An arginine on one of the target's loops stands out at this site, meeting two acids and two tyrosines of the starting binder. The target is a ribbon-helix-helix CopG domain-containing protein from Gammaproteobacteria, and the binder is an 87-residue minibinder that faces it mainly with β-strands. All structures and binding effects described here are computed predictions, and none has been measured.

Target sequence: MATLPSSRGYSRDLERLQAAAARVQVTRNEAVRQVLAMYAAKPYPLSKRRLGGERDVRLAYLPLQRSVLEAVEQGAVNAGISTAEAVRQIIRDYVQGHLIRNQVRGSRHG

Starting binder: MKKITIKLTGNPNKNYVDADIYVDDDKKPVAFIEFYREGDEVEADVDLYLNGRKAAGGTFTVRSDEDFVELVRRQAELAKRLAEAAQ

Predicted starting complex, target first:
Amino acid sequence: MATLPSSRGYSRDLERLQAAAARVQVTRNEAVRQVLAMYAAKPYPLSKRRLGGERDVRLAYLPLQRSVLEAVEQGAVNAGISTAEAVRQIIRDYVQGHLIRNQVRGSRHG
Amino acid sequence: MKKITIKLTGNPNKNYVDADIYVDDDKKPVAFIEFYREGDEVEADVDLYLNGRKAAGGTFTVRSDEDFVELVRRQAELAKRLAEAAQ
Repeated sequence: MATLPSSRGYSRDLERLQAAAARVQVTRNEAVRQVLAMYAAKPYPLSKRRLGGERDVRLAYLPLQRSVLEAVEQGAVNAGISTAEAVRQIIRDYVQGHLIRNQVRGSRHG
Repeated sequence: MKKITIKLTGNPNKNYVDADIYVDDDKKPVAFIEFYREGDEVEADVDLYLNGRKAAGGTFTVRSDEDFVELVRRQAELAKRLAEAAQ
């Protein structure tokens, strides 16, 4: 298990992610882990053009699987952006419907 | 002697400034610093990469313009030393 380093994100995106998390009864932090895991499972090129706007929400230090963090970091290196920016882009992609939303889900039994 | 280039982007009026640090003619930065205003202080989040992996980083508090310049200089020097050691 590794820890996502300190980063800042966008309140509008994180409110949309919180709403998705609430529908499946998981925390926002769990939804962030799942969204980053979706990226890690099928990595795609991130943008070298940083997202605009005010980075007004601090993301807590977040435990996640080391393989997921390494995939995000590799995507950041490939694009020439910080890990924090990679996280911002991946969350933006999810809330704008570029990732399958039904993969952010609650616990399943059986 | 390795060349270090520091590229500043962003606007202090927008709550953040980014500093990207390049070695020689590399197309991608080897280090990133994101500066944020926190009241009377500045918080700096640093990522430094070597061979495609994060080699160093952290969060630092900056209390003056001189501390800001020194932090950027120190990260540029660290990036240079790591690039030299990675040959």

That arginine is the target's Arg55. Each mutant is compared with the parent sequence, meaning the best binder so far, and replacements are carried forward only when the mutant ranks better.

What happens when Glu38Lys reverses a charge on the binder's third strand? The mutant ranks about the same, so Glu38 stays. The glutamate forms a salt bridge with target Arg8, whereas the lysine finds no lasting partner. Elsewhere, binder Lys28 comes to rest against target Asn78 and binder Arg53 pairs with target Glu70, which may offset the loss.

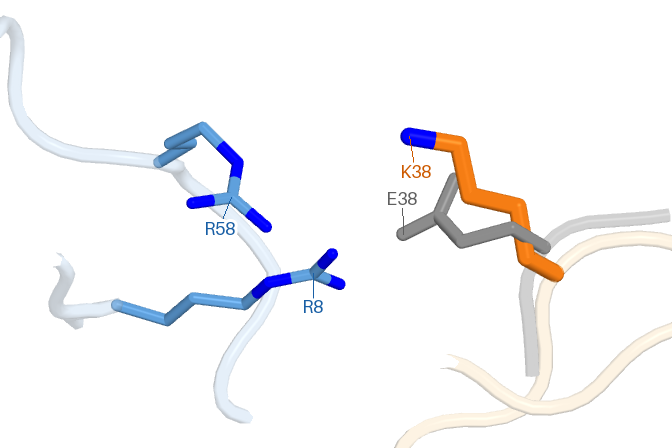
Glu38Lys beside target Arg8 and Arg58, with the old side chain in gray, the new one in orange and target residues in blue. In every panel, a dashed line is a polar contact in that particular model; the discussion ignores those that don't recur across predictions.

How does the opposite reversal, Arg53Glu, fare on the fifth strand? It ranks worse, and the binder can no longer be placed reliably on the target. Binder Arg53 has no steady contact in the parent sequence, so no lost interaction explains this. Repulsion from target Glu70 is one possibility.

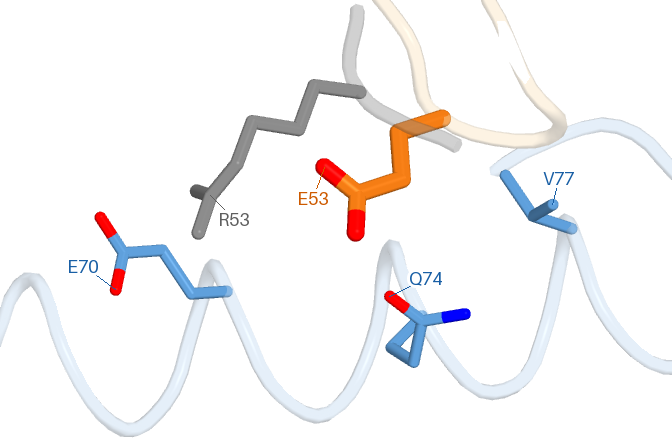
Arg53Glu, overlaid on the earlier pose, with target Glu70, Gln74 and Val77.

What does Asp18Ser do on the second strand? This mutant ranks worse. Binder Asp18 forms salt bridges with both Arg50 and Arg55 of the target, and with serine the binding arrangement is uncertain. A small neutral hydroxyl probably cannot stand in for a carboxylate shared by two positive side chains.

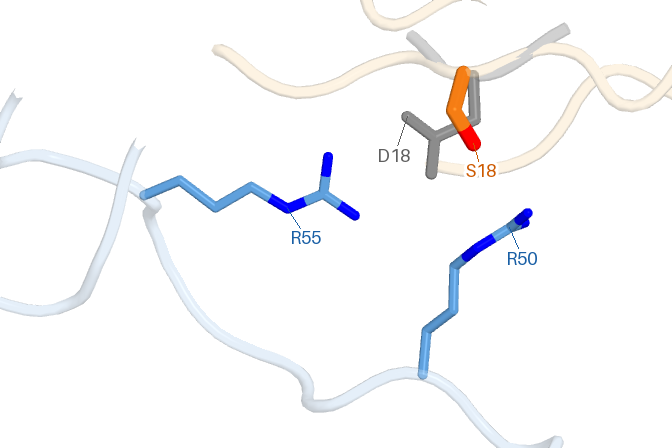
Asp18Ser, overlaid on the earlier pose, with target Arg50 and Arg55.

Where does Asp20Asn+Phe32Trp rank? It ranks worse than the parent sequence and gives no dependable model of the complex. Binder Asp20 normally pairs with target Arg50, while Phe32, on the third strand, lies against the target's Gly80, Ile81 and Ser82 loop. The lost charge, the larger ring or both could be responsible.

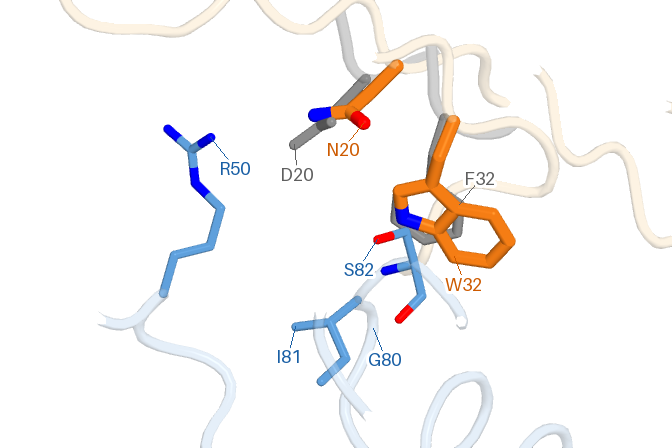
Asp20Asn+Phe32Trp with target Arg50, Gly80, Ile81 and Ser82.

What comes of Asp18Ser+Phe32Tyr? The pair ranks worse, and its placement is unresolved. It removes the acid that bridges target Arg50 and Arg55 and adds a hydroxyl to the ring on the target's Gly80 loop. Since Asp18Ser alone already does harm, this says little about the tyrosine.

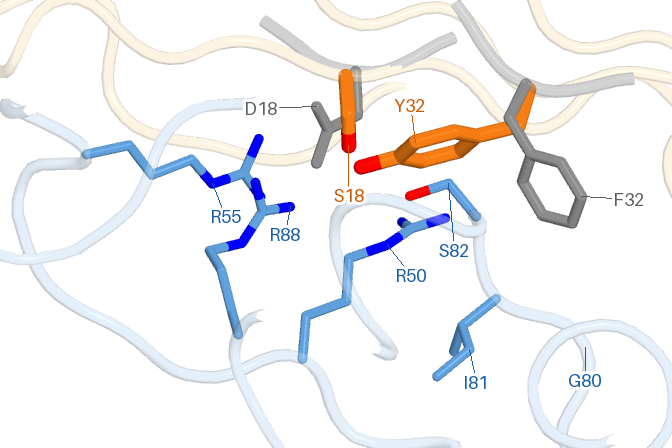
Asp18Ser+Phe32Tyr, overlaid on the earlier pose, near target Arg50, Arg55 and Gly80 to Ser82.

How does the fourth strand respond to Tyr49Trp? The ranking is essentially unchanged, and the tyrosine stays. Binder Tyr49 touches target Val77 and hydrogen-bonds to the backbone and side chain of target Thr83. Tryptophan gives up those bonds but covers Ala76 as well as Val77 on the target helix, apparently an even trade.

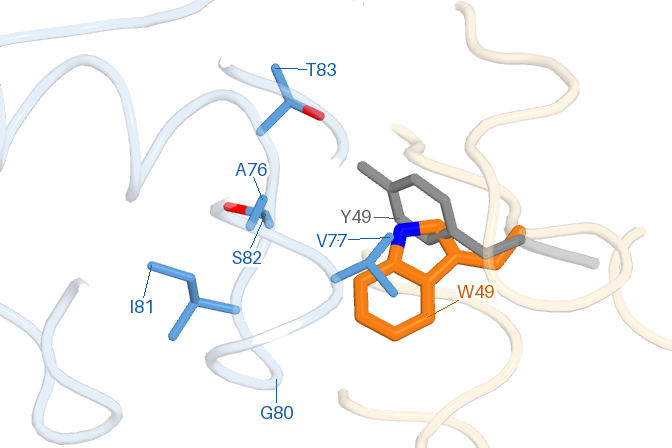
Tyr49Trp with target Ala76, Val77 and Gly80 to Thr83.

What about Tyr49Arg at the same position? It ranks better and becomes the parent sequence. The arginine keeps the contact with target Val77 and exchanges the Thr83 bonds for one to the backbone of target Ile81. Its long, flexible side chain plausibly lets it lie along a nonpolar patch while offering a hydrogen bond to a backbone carbonyl.

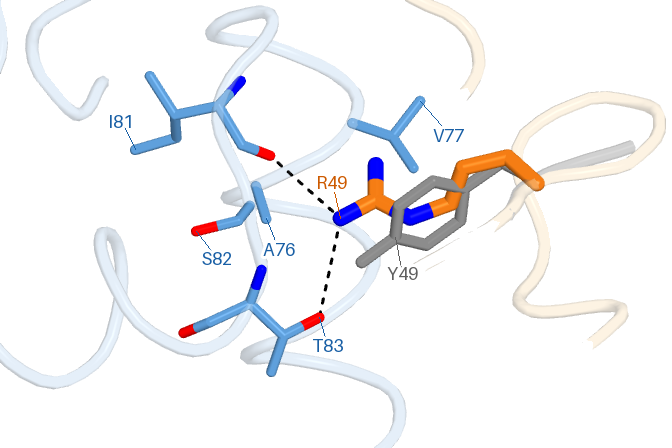
Tyr49Arg with target Ala76, Val77 and Ile81 to Thr83.

What follows from Phe32Tyr+Arg49Tyr? The mutant ranks far worse, with no trustworthy binding arrangement. Restoring Tyr49 removes the arginine that bonds to target Ile81 and leaves a binder that differs from the start only by Phe32Tyr. Because the starting binder does have a defined interface, the added hydroxyl seems unwelcome in its own right.

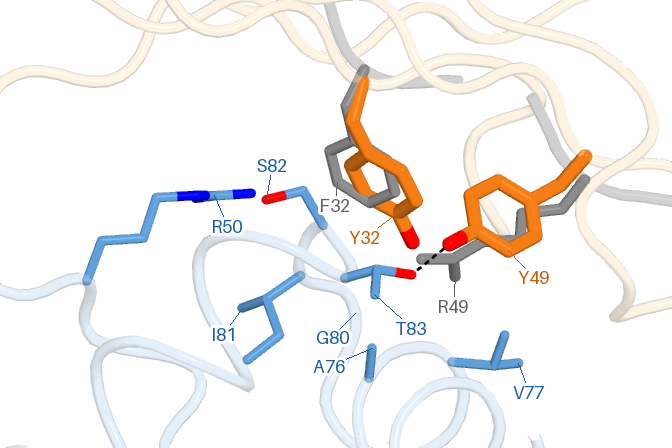
Phe32Tyr+Arg49Tyr with target Arg50, Ala76, Val77 and Gly80 to Thr83.

How does Tyr16Gln+Lys54Arg, on the second and fifth strands, compare? It ranks better, and both replacements are carried forward. Like the tyrosine, binder Gln16 rests against target Arg55, but it adds hydrogen bonds to the backbone of target Gly53 and Arg55. Binder Arg54 settles against target Pro5, where the lysine only grazes the target's Pro5 and Glu73.

Elsewhere, binder Arg49 now reaches target Ala76, and binder Arg53 comes near the like charge of target Arg66. An amide suits exposed loop backbone because it can both donate and accept hydrogen bonds, but neither replacement can be credited separately.

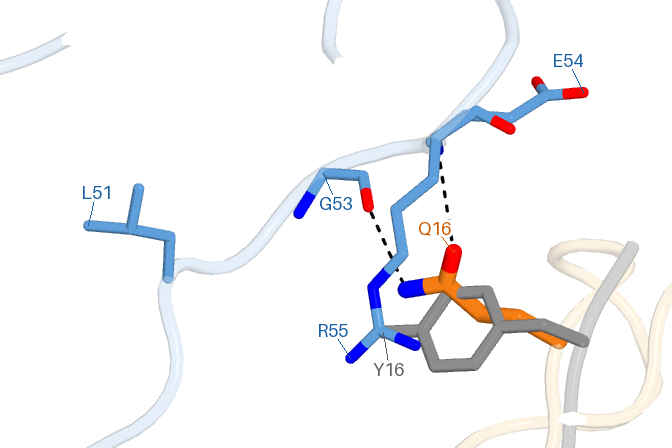
Tyr16Gln with target Leu51, Gly53, Glu54 and Arg55.

What is the effect of lengthening a fourth-strand acid through Asp47Glu? The longer version ranks better and joins the parent sequence. Aspartate bonds only to the backbone of target Thr83, while glutamate also engages its side chain, presumably thanks to the extra methylene. The close approach of binder Arg53 to target Arg66 disappears too.

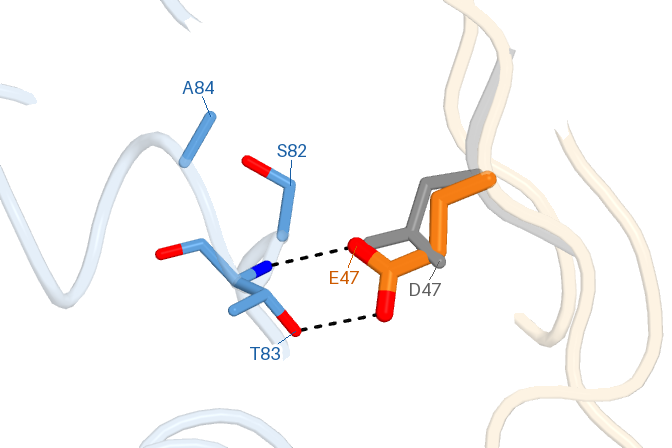
Asp47Glu with target Ser82, Thr83 and Ala84.

What does Pro12Leu change in a binder loop? The mutant ranks roughly level with the parent sequence and is not kept. Neither side chain makes a persistent contact with the target, which probably accounts for the indifference.

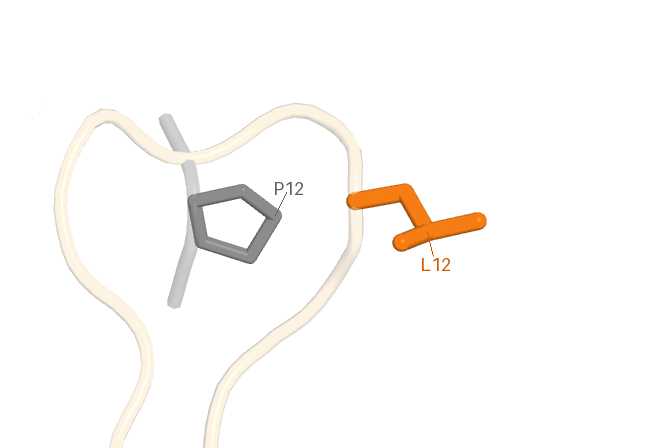
Pro12Leu, with the old binder overlaid on the new pose and no target residue near enough to draw.

Where does Gln16Tyr+Phe32Tyr land? It ranks worse. Binder Tyr16 still touches target Arg55 but loses the glutamine's backbone bonds, which in this parent sequence go to target Leu51 and Gly53. Binder Tyr32 keeps the ring's packing and even bonds to the backbone of target Gly80 and Ile81. The two effects cannot be separated, but new hydrogen bonds evidently do not guarantee a better ranking.

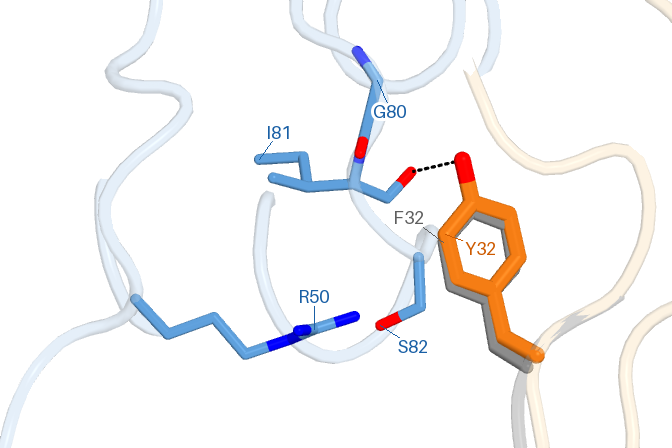
Phe32Tyr with target Arg50, Gly80, Ile81 and Ser82.

How does Phe32His+Arg49Tyr perform? This combination ranks far worse. Binder His32 touches only target Ser82, and Tyr49 merely brushes that residue, losing the arginine's contacts with target Ala76, Val77 and Ile81. Binder Lys28 and Pro29 also leave target Gly80, and Lys28 drops its bond to target Asn78. This side of the interface seems to loosen, despite a new bond from binder Glu47 to the backbone of target Ala84.

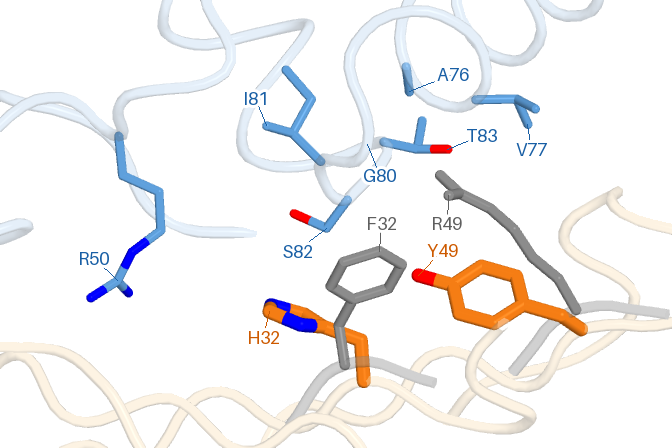
Phe32His+Arg49Tyr with target Arg50, Ala76, Val77 and Gly80 to Thr83.

What happens when Phe32Gln+Tyr36Trp alters two rings on the third strand? The result ranks far worse. Binder Gln32 bonds to the backbone of target Gly80 and Ser82 and still touches Ile81 and Ser82, but no longer lies against Gly80. Binder Trp36 retains the contact with target Arg8 and loses the one with Arg55. Either loss of packing may contribute.

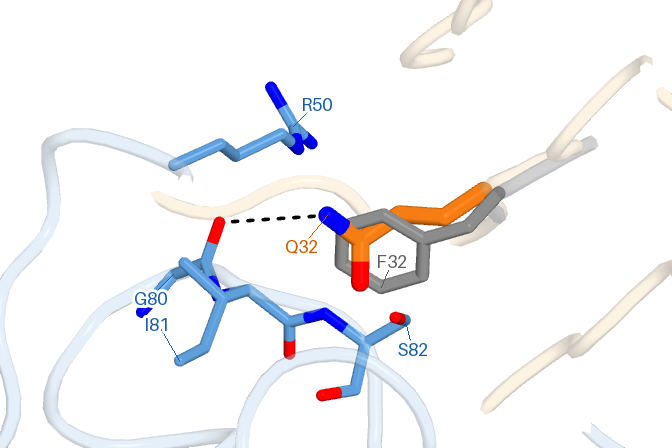
Phe32Gln with target Arg50, Gly80, Ile81 and Ser82.

What does Glu47Ser do? With serine, the binder ranks far worse. The hydrogen bonds to the backbone and side chain of target Thr83 vanish, and no stable contact takes their place. The order of glutamate, then aspartate, then serine suggests that this position needs reach, and perhaps a carboxylate as well.

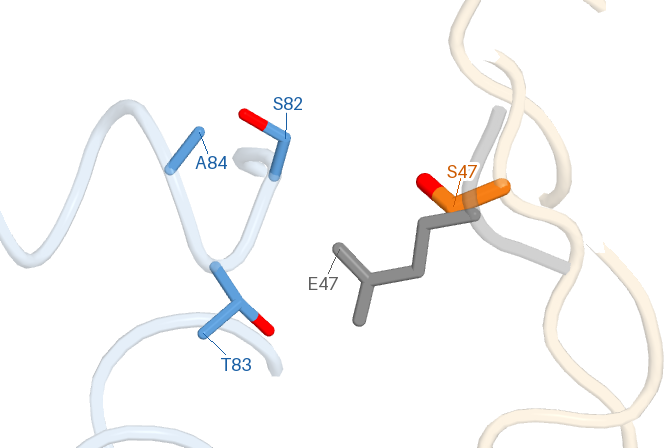
Glu47Ser with target Ser82, Thr83 and Ala84.

How does Asp18Trp+Glu47Tyr turn out? It ranks far worse, and no reliable complex emerges. Bulky aromatics displace both the acid that pairs with target Arg50 and Arg55 and the acid that holds target Thr83. Each position is sensitive to serine on its own, so both replacements may hurt here.

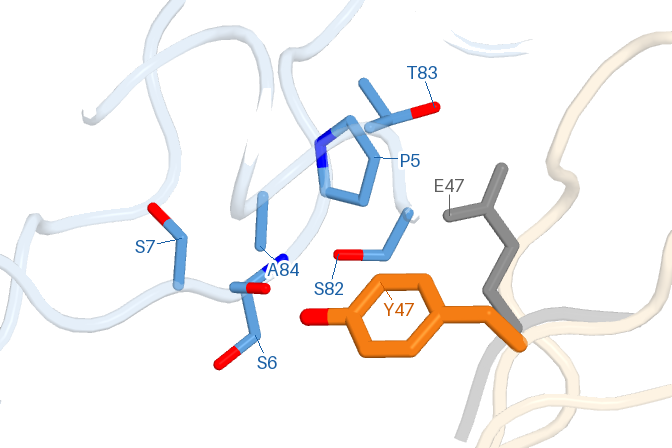
Glu47Tyr, overlaid on the earlier pose, with target Pro5 to Ser7 and Ser82 to Ala84.

What results from Tyr36Gln+Glu38Met on the third strand? The mutant ranks better and takes over as the parent sequence. Binder Gln36 preserves the packing against target Arg8 and Arg55 and adds a hydrogen bond to the Arg55 backbone. Binder Met38 lies against target Arg8 in place of the salt bridge, and binder Lys28 gains a bond to the backbone of target Val77. Together with Glu38Lys, this suggests that the bridge is dispensable, perhaps because binder Glu43 also pairs with Arg8. Which replacement supplies the gain remains open.

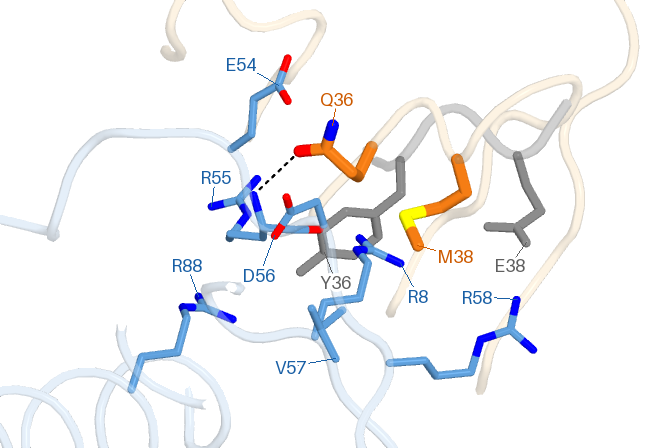
Tyr36Gln+Glu38Met with target Arg8, Glu54 to Arg58, and Arg88.

How does Asp18Gly compare? It ranks worse, so Asp18 stays. Glycine has no side chain to maintain the salt bridges with target Arg50 and Arg55, and the bond from binder Lys28 to target Val77 is lost too. As with serine, the missing charge is the likeliest cause, although glycine may also make the strand less stable.

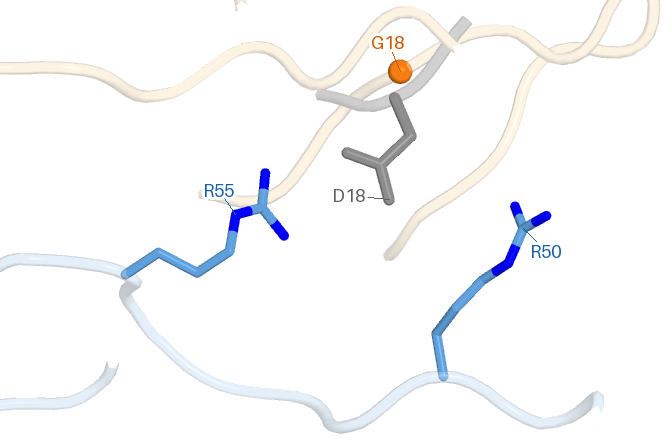
Asp18Gly with target Arg50 and Arg55.

The best design overall is Tyr16Gln+Tyr36Gln+Glu38Met+Asp47Glu+Tyr49Arg+Lys54Arg. It ranks far better than the starting binder, and its interface is predicted with confidence.

Final binder: MKKITIKLTGNPNKNQVDADIYVDDDKKPVAFIEFQRMGDEVEADVELRLNGRRAAGGTFTVRSDEDFVELVRRQAELAKRLAEAAQ

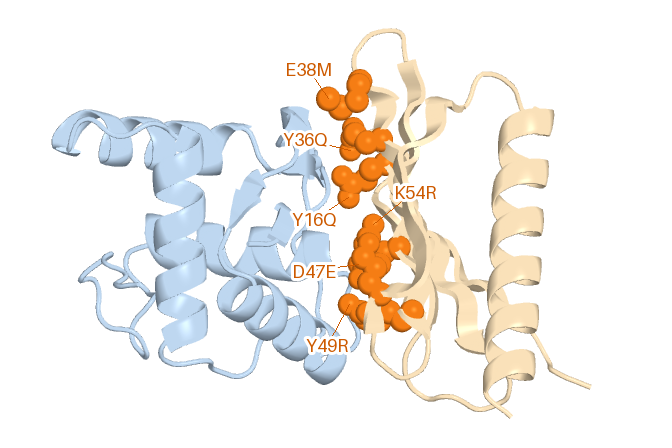
The whole final complex, with the target in pale blue, the binder in pale orange and side chains that differ from the start as orange spheres.

Against this target, the predictions favor a binder that meets the arginines with acids. Binder Asp18, shared by target Arg50 and Arg55, has the clearest support. Binder Asp20, Glu34 and Glu43 pair respectively with target Arg50, Arg88, and both Arg8 and Arg58, though none is tested alone.

The predictions also favor long polar side chains that reach the target's backbone. Binder Glu47 at target Thr83 and binder Arg49 at target Ile81, the latter also lying across Ala76 and Val77, each help as single replacements. Glutamines at binder positions 16 and 36 bond to the target's Arg55 loop, but they share their credit with binder Arg54 and Met38, which touch target Pro5 and Arg8. Over the target's Gly80 to Ser82 loop, binder Phe32 is the preferred cover: every mutant that changes it ranks worse, although each carries a second replacement.

By the same predictions, the changes to avoid are removing the binder's acid at 18, shortening the side chain at 47, putting an acid at 53 and, less certainly, making position 32 larger or more polar.